# Polar and nonpolar recognition of ferrous iron transport protein A

A binder to this site on bacterial ferrous iron transport protein A faces a mixed chemical problem. Exposed nonpolar side chains lie among acidic and basic ones, beside a strand whose backbone offers hydrogen bonds. Covering the nonpolar surface releases water, but any charged group buried along with it needs a new partner.

Target sequence: MKQNDAQKKTITLEDLQPGDEAIISGYSEEIADELRLLEMGLIIGSAVRMIRRAPLGDPLQIRIRGFDLSLRRNVARGILATPTPLK

Starting binder, a 90-residue miniprotein: SEMSPEDRRLFRRVLRIFRREYEAKADEVKARVRREAEEDPAIAFPNPEALPKQAVINRVYLELLERLPAEEREVLIRYFDRLFAIMMNQ

Predicted complex (target, then binder):
């Protein structure tokens, strides 16, 4: 179901380019019950910043609350987010 | 930014509750997270010493969101980045 224009911008963490920022908004059904993701700070409402990808494109390095986390592509693909406009 | 006097009072109360819950959960959560990080390469931290502490903080945050009265819950949400930094520095 479509919502306002802000909802049309839902992406996954895998879609981010280095320097992009986003707010976590949800999870795919495949990873929704992963307590470990929540404990790592991948909590709905958390701001994330994409830092870089490894040379082969996997994993992705992101930053949450000042700490870096490497995510495999399949995990990043399952984490939904809303992009944060650049300043 | 500066907290209002009311938010400051509520934040101090929330922080005391948070510290108590953190201490109650820290040993078990840290031990489990250390084991799981060694066994599961799907998520990795460049700083493994920080991972167990962050996991406890995030676990307590999620539990308190469900348990706190509305005023305290709103203050916890609003100031979580500050609280997170305080907890990481203890």
């Amino acid at each position: 179901m479509k919502q306002n224009d802000a909802q049309k911008k839902t992406i996954t963490l895998e879609d981010l380019q280095p320097g992009d920022e986003a707010i976590i908004s949800g999870y795919s059904e495949e990873i929704a019950d992963e307590l470990r993701l929540l404990e790592m700070g991948l909590i709905i409402g958390s701001a994330v910043r994409m830092i870089r990808r490894a040379p082969l494109g996997d994993p992705l390095q992101i930053r949450i609350r000042g700490f870096d986390l490497s995510l495999r592509r399949n995990v990043a693909r399952g984490i939904l987010a809303t992009p944060t406009p650049l300043k | 930014s500066e907290m209002s006097p009311e938010d400051r009072r509520l934040f101090r109360r929330v922080l005391r509750i948070f510290r108590r819950e953190y201490e109650a959960k820290a040993d078990e959560v840290k031990a489990r997270v250390r084991r799981e990080a060694e066994e599961d390469p799907a998520i990795a931290f460049p700083n493994p010493e920080a991972l167990p502490k962050q996991a406890v903080i995030n676990r307590v945050y999620l539990e308190l969101l469900e348990r706190l009265p509305a005023e305290e819950r709103e203050v916890l949400i609003r100031y979580f980045d500050r609280l997170f930094a305080i907890m990481m520095n203890q």

The structures are computed, and every effect on binding is a judgement drawn from a predicted interface rather than a measurement. Each candidate carries mutations made to the incumbent, the best design so far, and is compared with it. Residues belong to the binder unless assigned to the target.

## The binder's loop and short strand

The first candidate carries p.Pro41Asp, replacing a loop proline that grazes target Arg72. In the model, this appears to enhance binding, and the candidate becomes the incumbent. Asp41 makes equally little direct contact, so the gain may come from placing a negative charge near the arginine or from freeing the loop backbone.

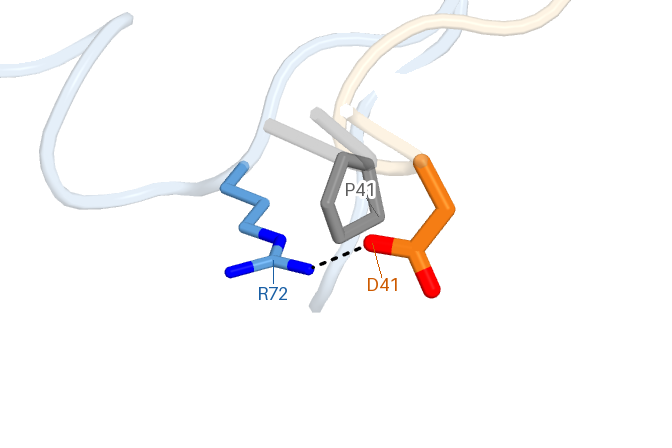
The mutation p.Pro41Asp beside target Arg72, with the old side chain in gray, the new one in orange and target residues in blue. These views use one predicted model apiece and draw its polar contacts as dashes; a bond that most other predictions lack is treated as absent in the text.

The mutation p.Phe45Met alters a strand residue resting on target Met40 and Leu69. As a result, predicted affinity decreases, and Phe45 stays. Methionine keeps Leu69 but loses Met40, while Ile43 also slips off target Leu69. In this background, the flexible chain probably covers the nonpolar patch less well than the ring.

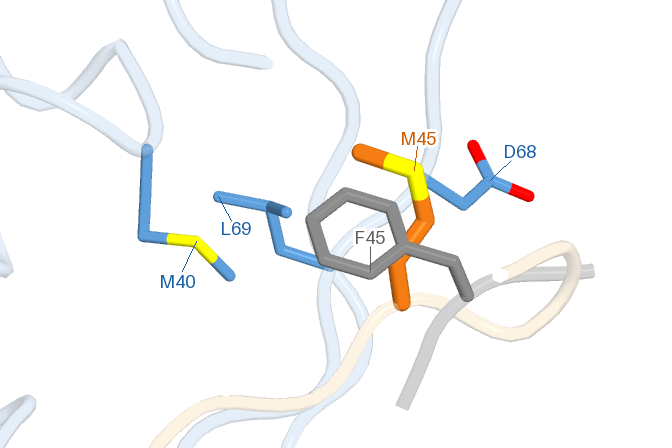
The mutation p.Phe45Met with target Met40, Asp68 and Leu69.

Next, p.Ala44Leu and p.Pro46Asp modify an alanine whose backbone hydrogen-bonds to target Ser70 and a proline lying against target Asp68. Predicted affinity holds roughly steady, and the incumbent remains. Leu44 keeps the hydrogen bond, which needs no particular side chain. Asp46 brings like charge close to target Asp68, with no evident net cost in this pairing.

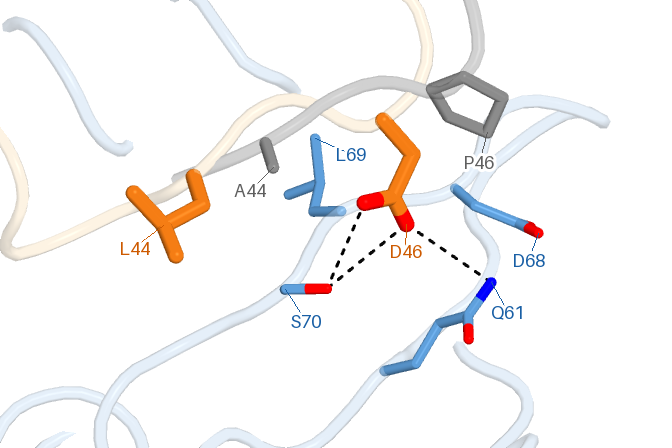
The mutations p.Pro46Asp and p.Ala44Leu with target Gln61, Asp68, Leu69 and Ser70.

## The helices facing target Glu39, Arg65 and Phe67

Ala55 skims target Glu39, Arg59 forms a salt bridge with it, and Phe84 lies against target Arg65 and Phe67. If the binder undergoes p.Ala55Tyr, p.Arg59Lys and p.Phe84Tyr, the complex is expected to form far less readily, so the candidate is set aside. The model cannot place the binder reliably. Crowding by Tyr55 is plausible, but the mutations cannot be separated.

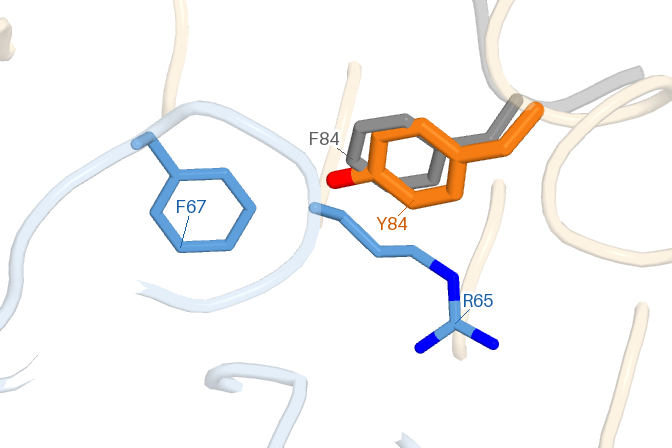
The mutation p.Phe84Tyr with target Arg65 and Phe67.

The pair p.Phe80Tyr and p.Asp81Val changes the partners of target Arg65, against which Phe80 rests and with which Asp81 forms a salt bridge. Predicted affinity is greatly diminished relative to the incumbent, which stands. No dependable binding geometry emerges. Valine cannot pair with arginine's charge, a likely cost, although the new tyrosine hydroxyl could also contribute.

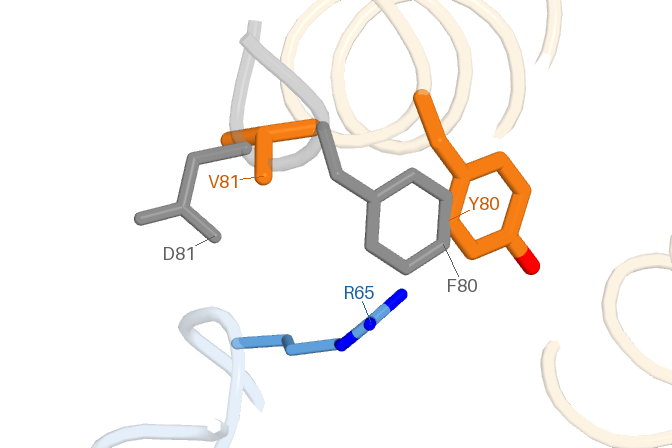
The mutations p.Phe80Tyr and p.Asp81Val with target Arg65.

Another candidate combines p.Ala42Ser, p.Phe45Ala and p.Ala55Pro. Ala42 brushes target residues 70 to 72, Phe45 covers target Met40 and Leu69, and Ala55 skims target Glu39. The combination is predicted to bind worse and is dropped. Ser42 gains a backbone hydrogen bond to target Arg72, and Pro55 meets target Glu39, but Ala45 hardly reaches its neighbours. Lost nonpolar contact, or a proline straining the helix, may outweigh the gains.

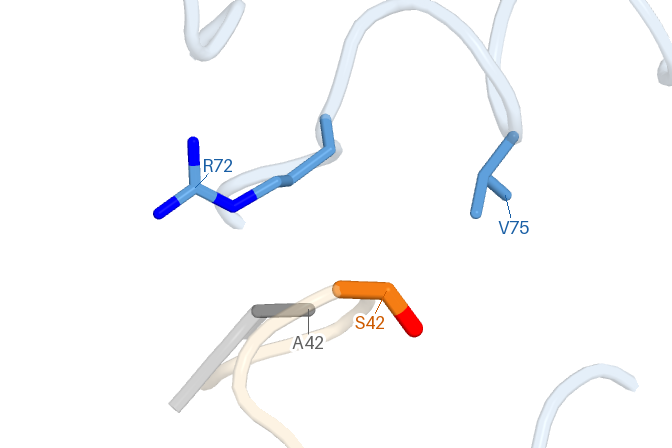
The mutation p.Ala42Ser with target Arg72 and Val75.

Modelled next are p.Gln54Ile, p.Asp81Trp and p.Met88Leu. Gln54 and Met88 touch target Phe67, while Asp81 pairs with target Arg65. Binding appears severely impaired, and the incumbent is kept. The binder's placement is too uncertain to read contacts from. Removal of Asp81 is shared with the Val81 candidate, which casts suspicion on the lost salt bridge without isolating it.

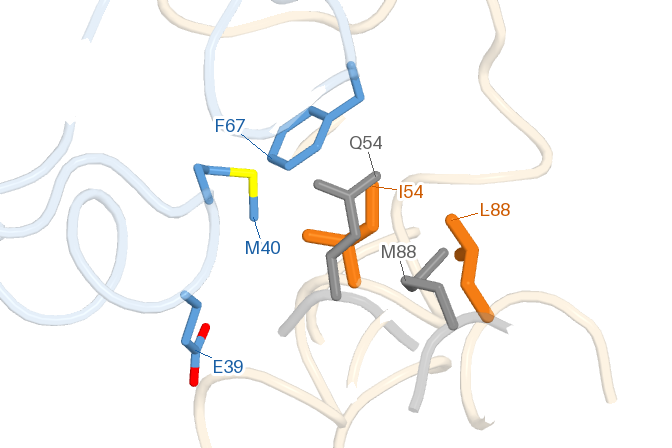
The mutations p.Gln54Ile and p.Met88Leu with target Glu39, Met40 and Phe67.

The mutations p.Ala50His and p.Gln54Ile replace two residues bordering target Phe67. With them, computed affinity increases, and both are carried forward. Each new side chain lies against that ring, although Ile43 loses touch with target Leu69. An imidazole and a branched hydrocarbon plausibly enclose phenylalanine better than a methyl group and an amide. Ile54 alone is thus unlikely to explain the preceding result.

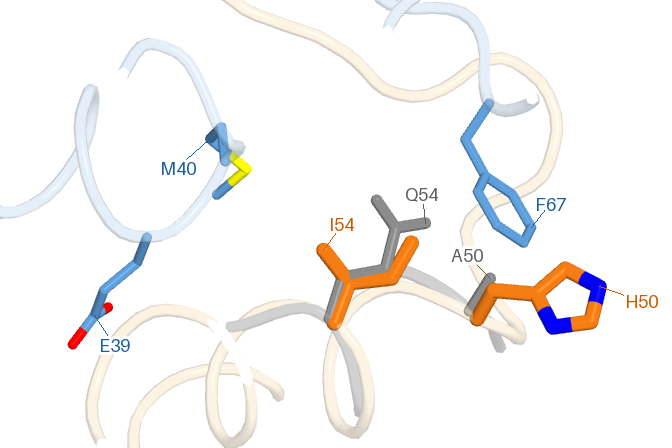
The mutations p.Gln54Ile and p.Ala50His with target Glu39, Met40 and Phe67.

## The flanks of the central nonpolar patch

Through p.Asp41Glu and p.Tyr61Trp, the binder is modified at an aspartate lightly touching target Arg36 and Arg72 and at a tyrosine resting on target Ile43. Predicted affinity falls sharply, and neither mutation is kept. The model finds no trustworthy arrangement, so contacts offer no explanation. Both substitutions preserve chemical class but add size, which either site may not accommodate.

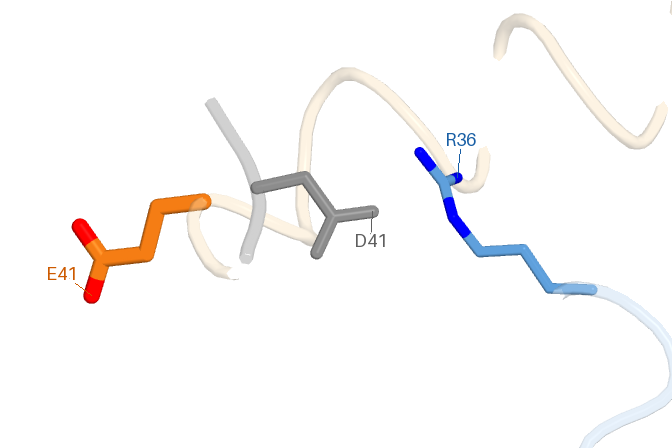
The mutation p.Asp41Glu with target Arg36.

Arg20 has no persistent target contact, Pro46 lies against target Asp68, and Ala55 now meets target Glu39. With p.Arg20Ala, p.Pro46Val and p.Ala55Val, the complex is expected to form more readily, making this the new incumbent. Val46 adds contact with target Gln61 and a backbone hydrogen bond to target Asp68. Val55 stays against target Glu39, Phe45 engages target Phe67, and Ala20 remains off the interface. Unlike proline, valine has a backbone NH and favors strands, so it may extend the pairing. Yet Asp46 also had that NH without a gain, and no mutation here is tested alone.

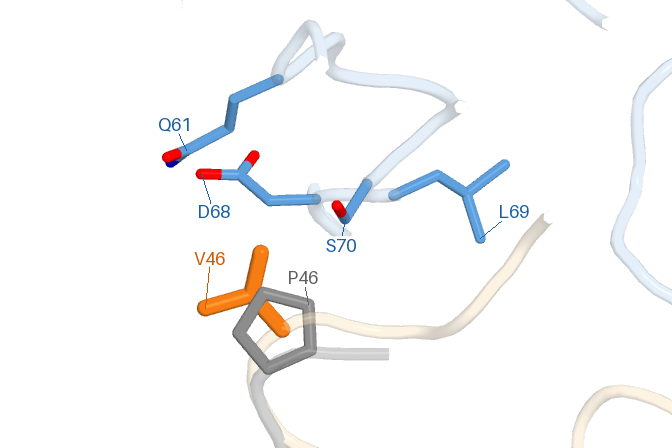
The mutation p.Pro46Val with target Gln61, Asp68, Leu69 and Ser70.

The pair p.Ala44Gln and p.Phe45Ala alters the residue backbone-bonded to target Ser70 and the ring spanning target Met40, Phe67 and Leu69. Predicted affinity is about retained, and the incumbent stays. Gln44 preserves the bond, while Ala45 touches only Phe67, from which His50, Phe84 and Met88 withdraw. Val46 now reaches target Leu69 and Leu51 reaches target Phe67, perhaps compensating. The value of Phe45 therefore seems to depend on its surroundings.

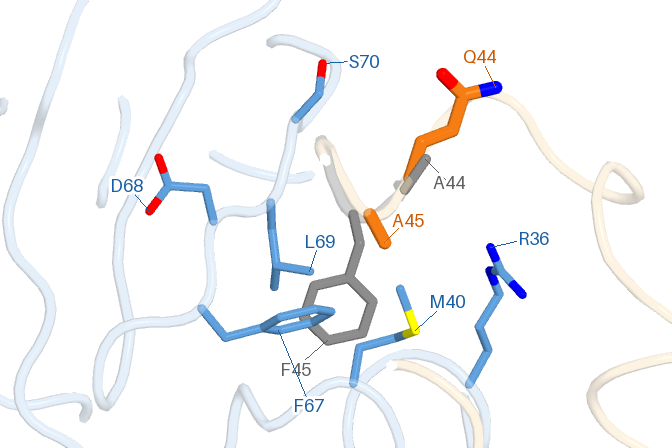
The mutations p.Phe45Ala and p.Ala44Gln with target Arg36, Met40, Phe67, Asp68, Leu69 and Ser70.

The single mutation p.Leu51Asn replaces a helix residue seated on target Met40. It is predicted to make the binder bind far worse, so Leu51 is retained. Asn51 finds no lasting partner, and the binder shifts. Ile43 leaves target Met40 and Leu71, and Ala42 loses the backbone bond to target Arg72 that it makes in the incumbent. A new salt bridge from Glu36 to target Arg36 evidently does not compensate. Leucine probably anchors the nonpolar core in a way that a small polar amide cannot.

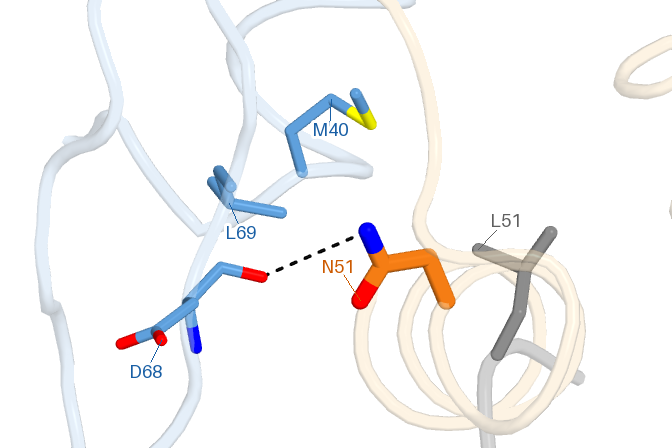
The mutation p.Leu51Asn with target Met40, Asp68 and Leu69.

## The strand pairing and its neighbours

The mutations p.Ala42Ser, p.Ile43Val and p.Ala44Gln change consecutive residues. The alanines bond through their backbones to target Arg72 and Ser70, and Ile43 nestles among target Leu37, Met40, Leu42 and Leu71. Modelled binding is strongly impaired, and the candidate is discarded. Both bonds survive, and Val43 trades target Leu42 for Val75. However, His50, Leu51 and Leu62 lose target Phe67, Met40 and Ile43, respectively, suggesting that changes along the strand unseat the adjoining helix.

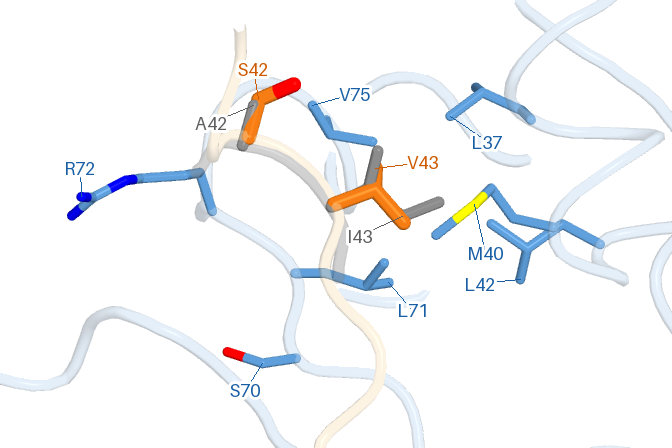
The mutations p.Ile43Val and p.Ala42Ser with target Leu37, Met40, Leu42, Ser70, Leu71, Arg72 and Val75.

Ala44 pairs with target Ser70, and Ile54 rests against target Phe67. As a result of p.Ala44Phe and p.Ile54Thr, predicted affinity decreases, leaving the incumbent in place. Phe44 keeps the backbone bond and leans on the serine, but Thr54 leaves the ring and only grazes target Glu39. Lost nonpolar cover is a likely cause, though bulk at position 44 may share the blame.

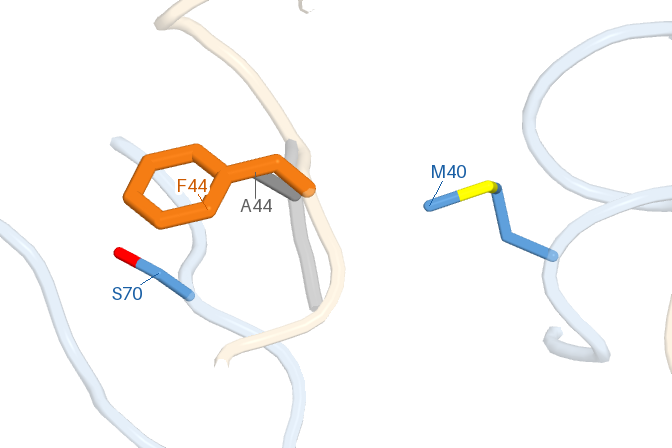
The mutation p.Ala44Phe with target Met40 and Ser70.

Through p.Ala42Ser and p.Ala44Gln, the binder is modified only at the alanines paired with target Arg72 and Ser70. Computed affinity falls, and the pair is not adopted. The backbone bonds persist, but His50 and Met88 part from target Phe67, and Leu51 from target Met40. Every Gln44 candidate loses the His50 contact, hinting that glutamine shifts the helix, at a cost that depends on the accompanying mutations.

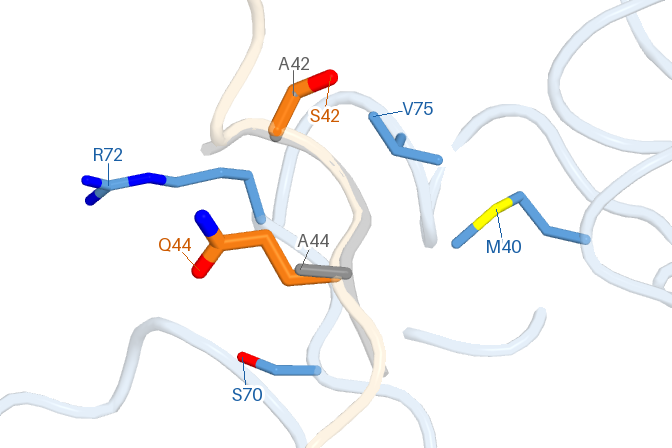
The mutations p.Ala42Ser and p.Ala44Gln with target Met40, Ser70, Arg72 and Val75.

If the binder instead undergoes p.Ala42Ser and p.Ile43Val, at the residue bonded to target Arg72 and its neighbour in the nonpolar pocket, the complex is expected to form about as readily. The incumbent remains. Ser42 adds contact with the arginine, while Val43 exchanges target Leu42 for Val75 and hydrogen-bonds through backbone to target Arg36. The helix keeps its contacts, implicating the addition of Gln44 in the triple mutant's large predicted loss.

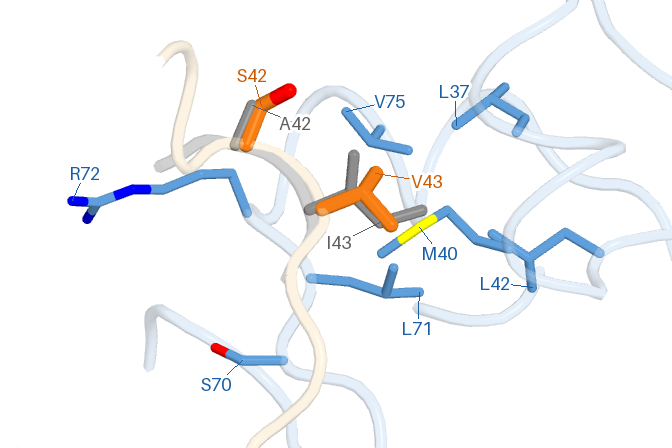
The mutations p.Ile43Val and p.Ala42Ser with target Leu37, Met40, Leu42, Ser70, Leu71, Arg72 and Val75.

The combination p.Ala44Arg, p.Ile54Val and p.Arg59Phe changes the partners of target Ser70, Phe67 and Glu39, respectively. Predicted affinity is diminished, and the incumbent is kept. Arg44 preserves the backbone bond and Val54 still touches the ring, but Phe59 scarcely reaches the glutamate. The forfeited salt bridge is the most visible explanation, though it is not isolated.

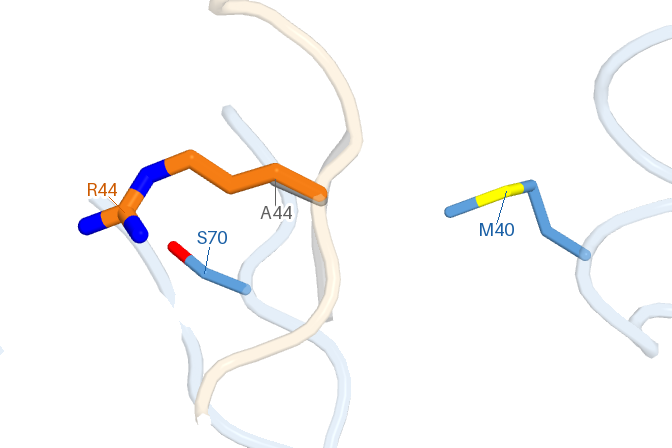
The mutation p.Ala44Arg with target Met40 and Ser70.

On its own, p.Ile43Val shortens the side chain lodged among target Leu37, Met40, Leu42 and Leu71. The binder is predicted to bind much as before, and Ile43 stays. Valine gives up target Leu42 but keeps the others and gains a backbone hydrogen bond to target Arg36. The pocket appears to accept either branched side chain.

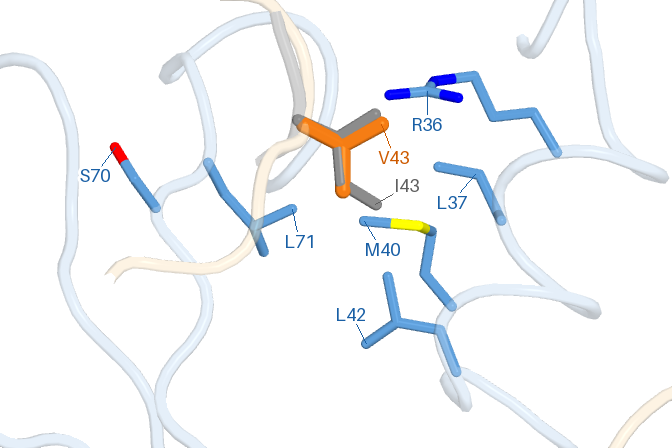
The mutation p.Ile43Val with target Arg36, Leu37, Met40, Leu42, Ser70 and Leu71.

## The interface as a whole

The best design overall carries p.Arg20Ala, p.Pro41Asp, p.Pro46Val, p.Ala50His, p.Gln54Ile and p.Ala55Val. It is predicted to bind far better than the starting binder, and its interface is modelled with confidence.

Final sequence: SEMSPEDRRLFRRVLRIFRAEYEAKADEVKARVRREAEEDDAIAFVNPEHLPKIVVINRVYLELLERLPAEEREVLIRYFDRLFAIMMNQ

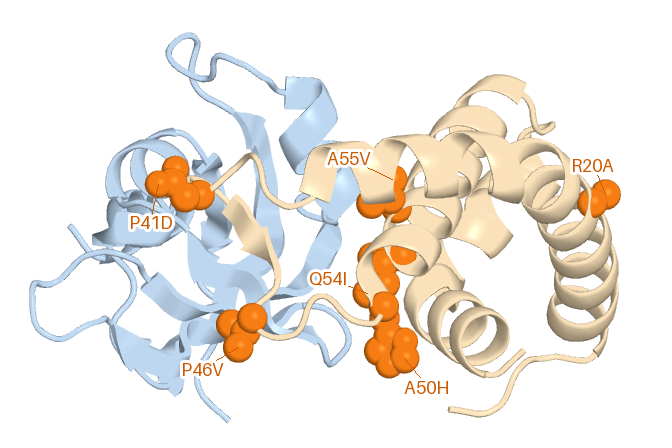
The whole final complex, with the target in pale blue, the binder in pale orange and side chains that differ from the start as orange spheres.

The predictions favor a strand whose backbone pairs with target Arg72, Ser70 and Asp68 through positions 42, 44 and 46. Alanine suffices at the first two, and valine suits the third. Beside this strand they favor nonpolar cover: isoleucine or valine at 43, leucine at 51 against target Met40, and His50 with Ile54 around target Phe67, supported by Phe84 and Met88. Phe45 serves the same patch, although its importance varies with context. Val55 rests against target Glu39, while Tyr61 and Leu62 cover target Ile43.

Around that core, the favored design complements the target's charges. Asp40, Asp41 and Asp81 form salt bridges with target Arg36, Arg72 and Arg65, respectively, while Arg32 and Arg59 pair with target Glu39.

The clearest thing to avoid is a small polar residue in place of Leu51. On evidence from combined mutations, the predictions also discourage removing the charge at 59 or 81, placing threonine at 54, and enlarging position 44, especially to glutamine alongside Ser42.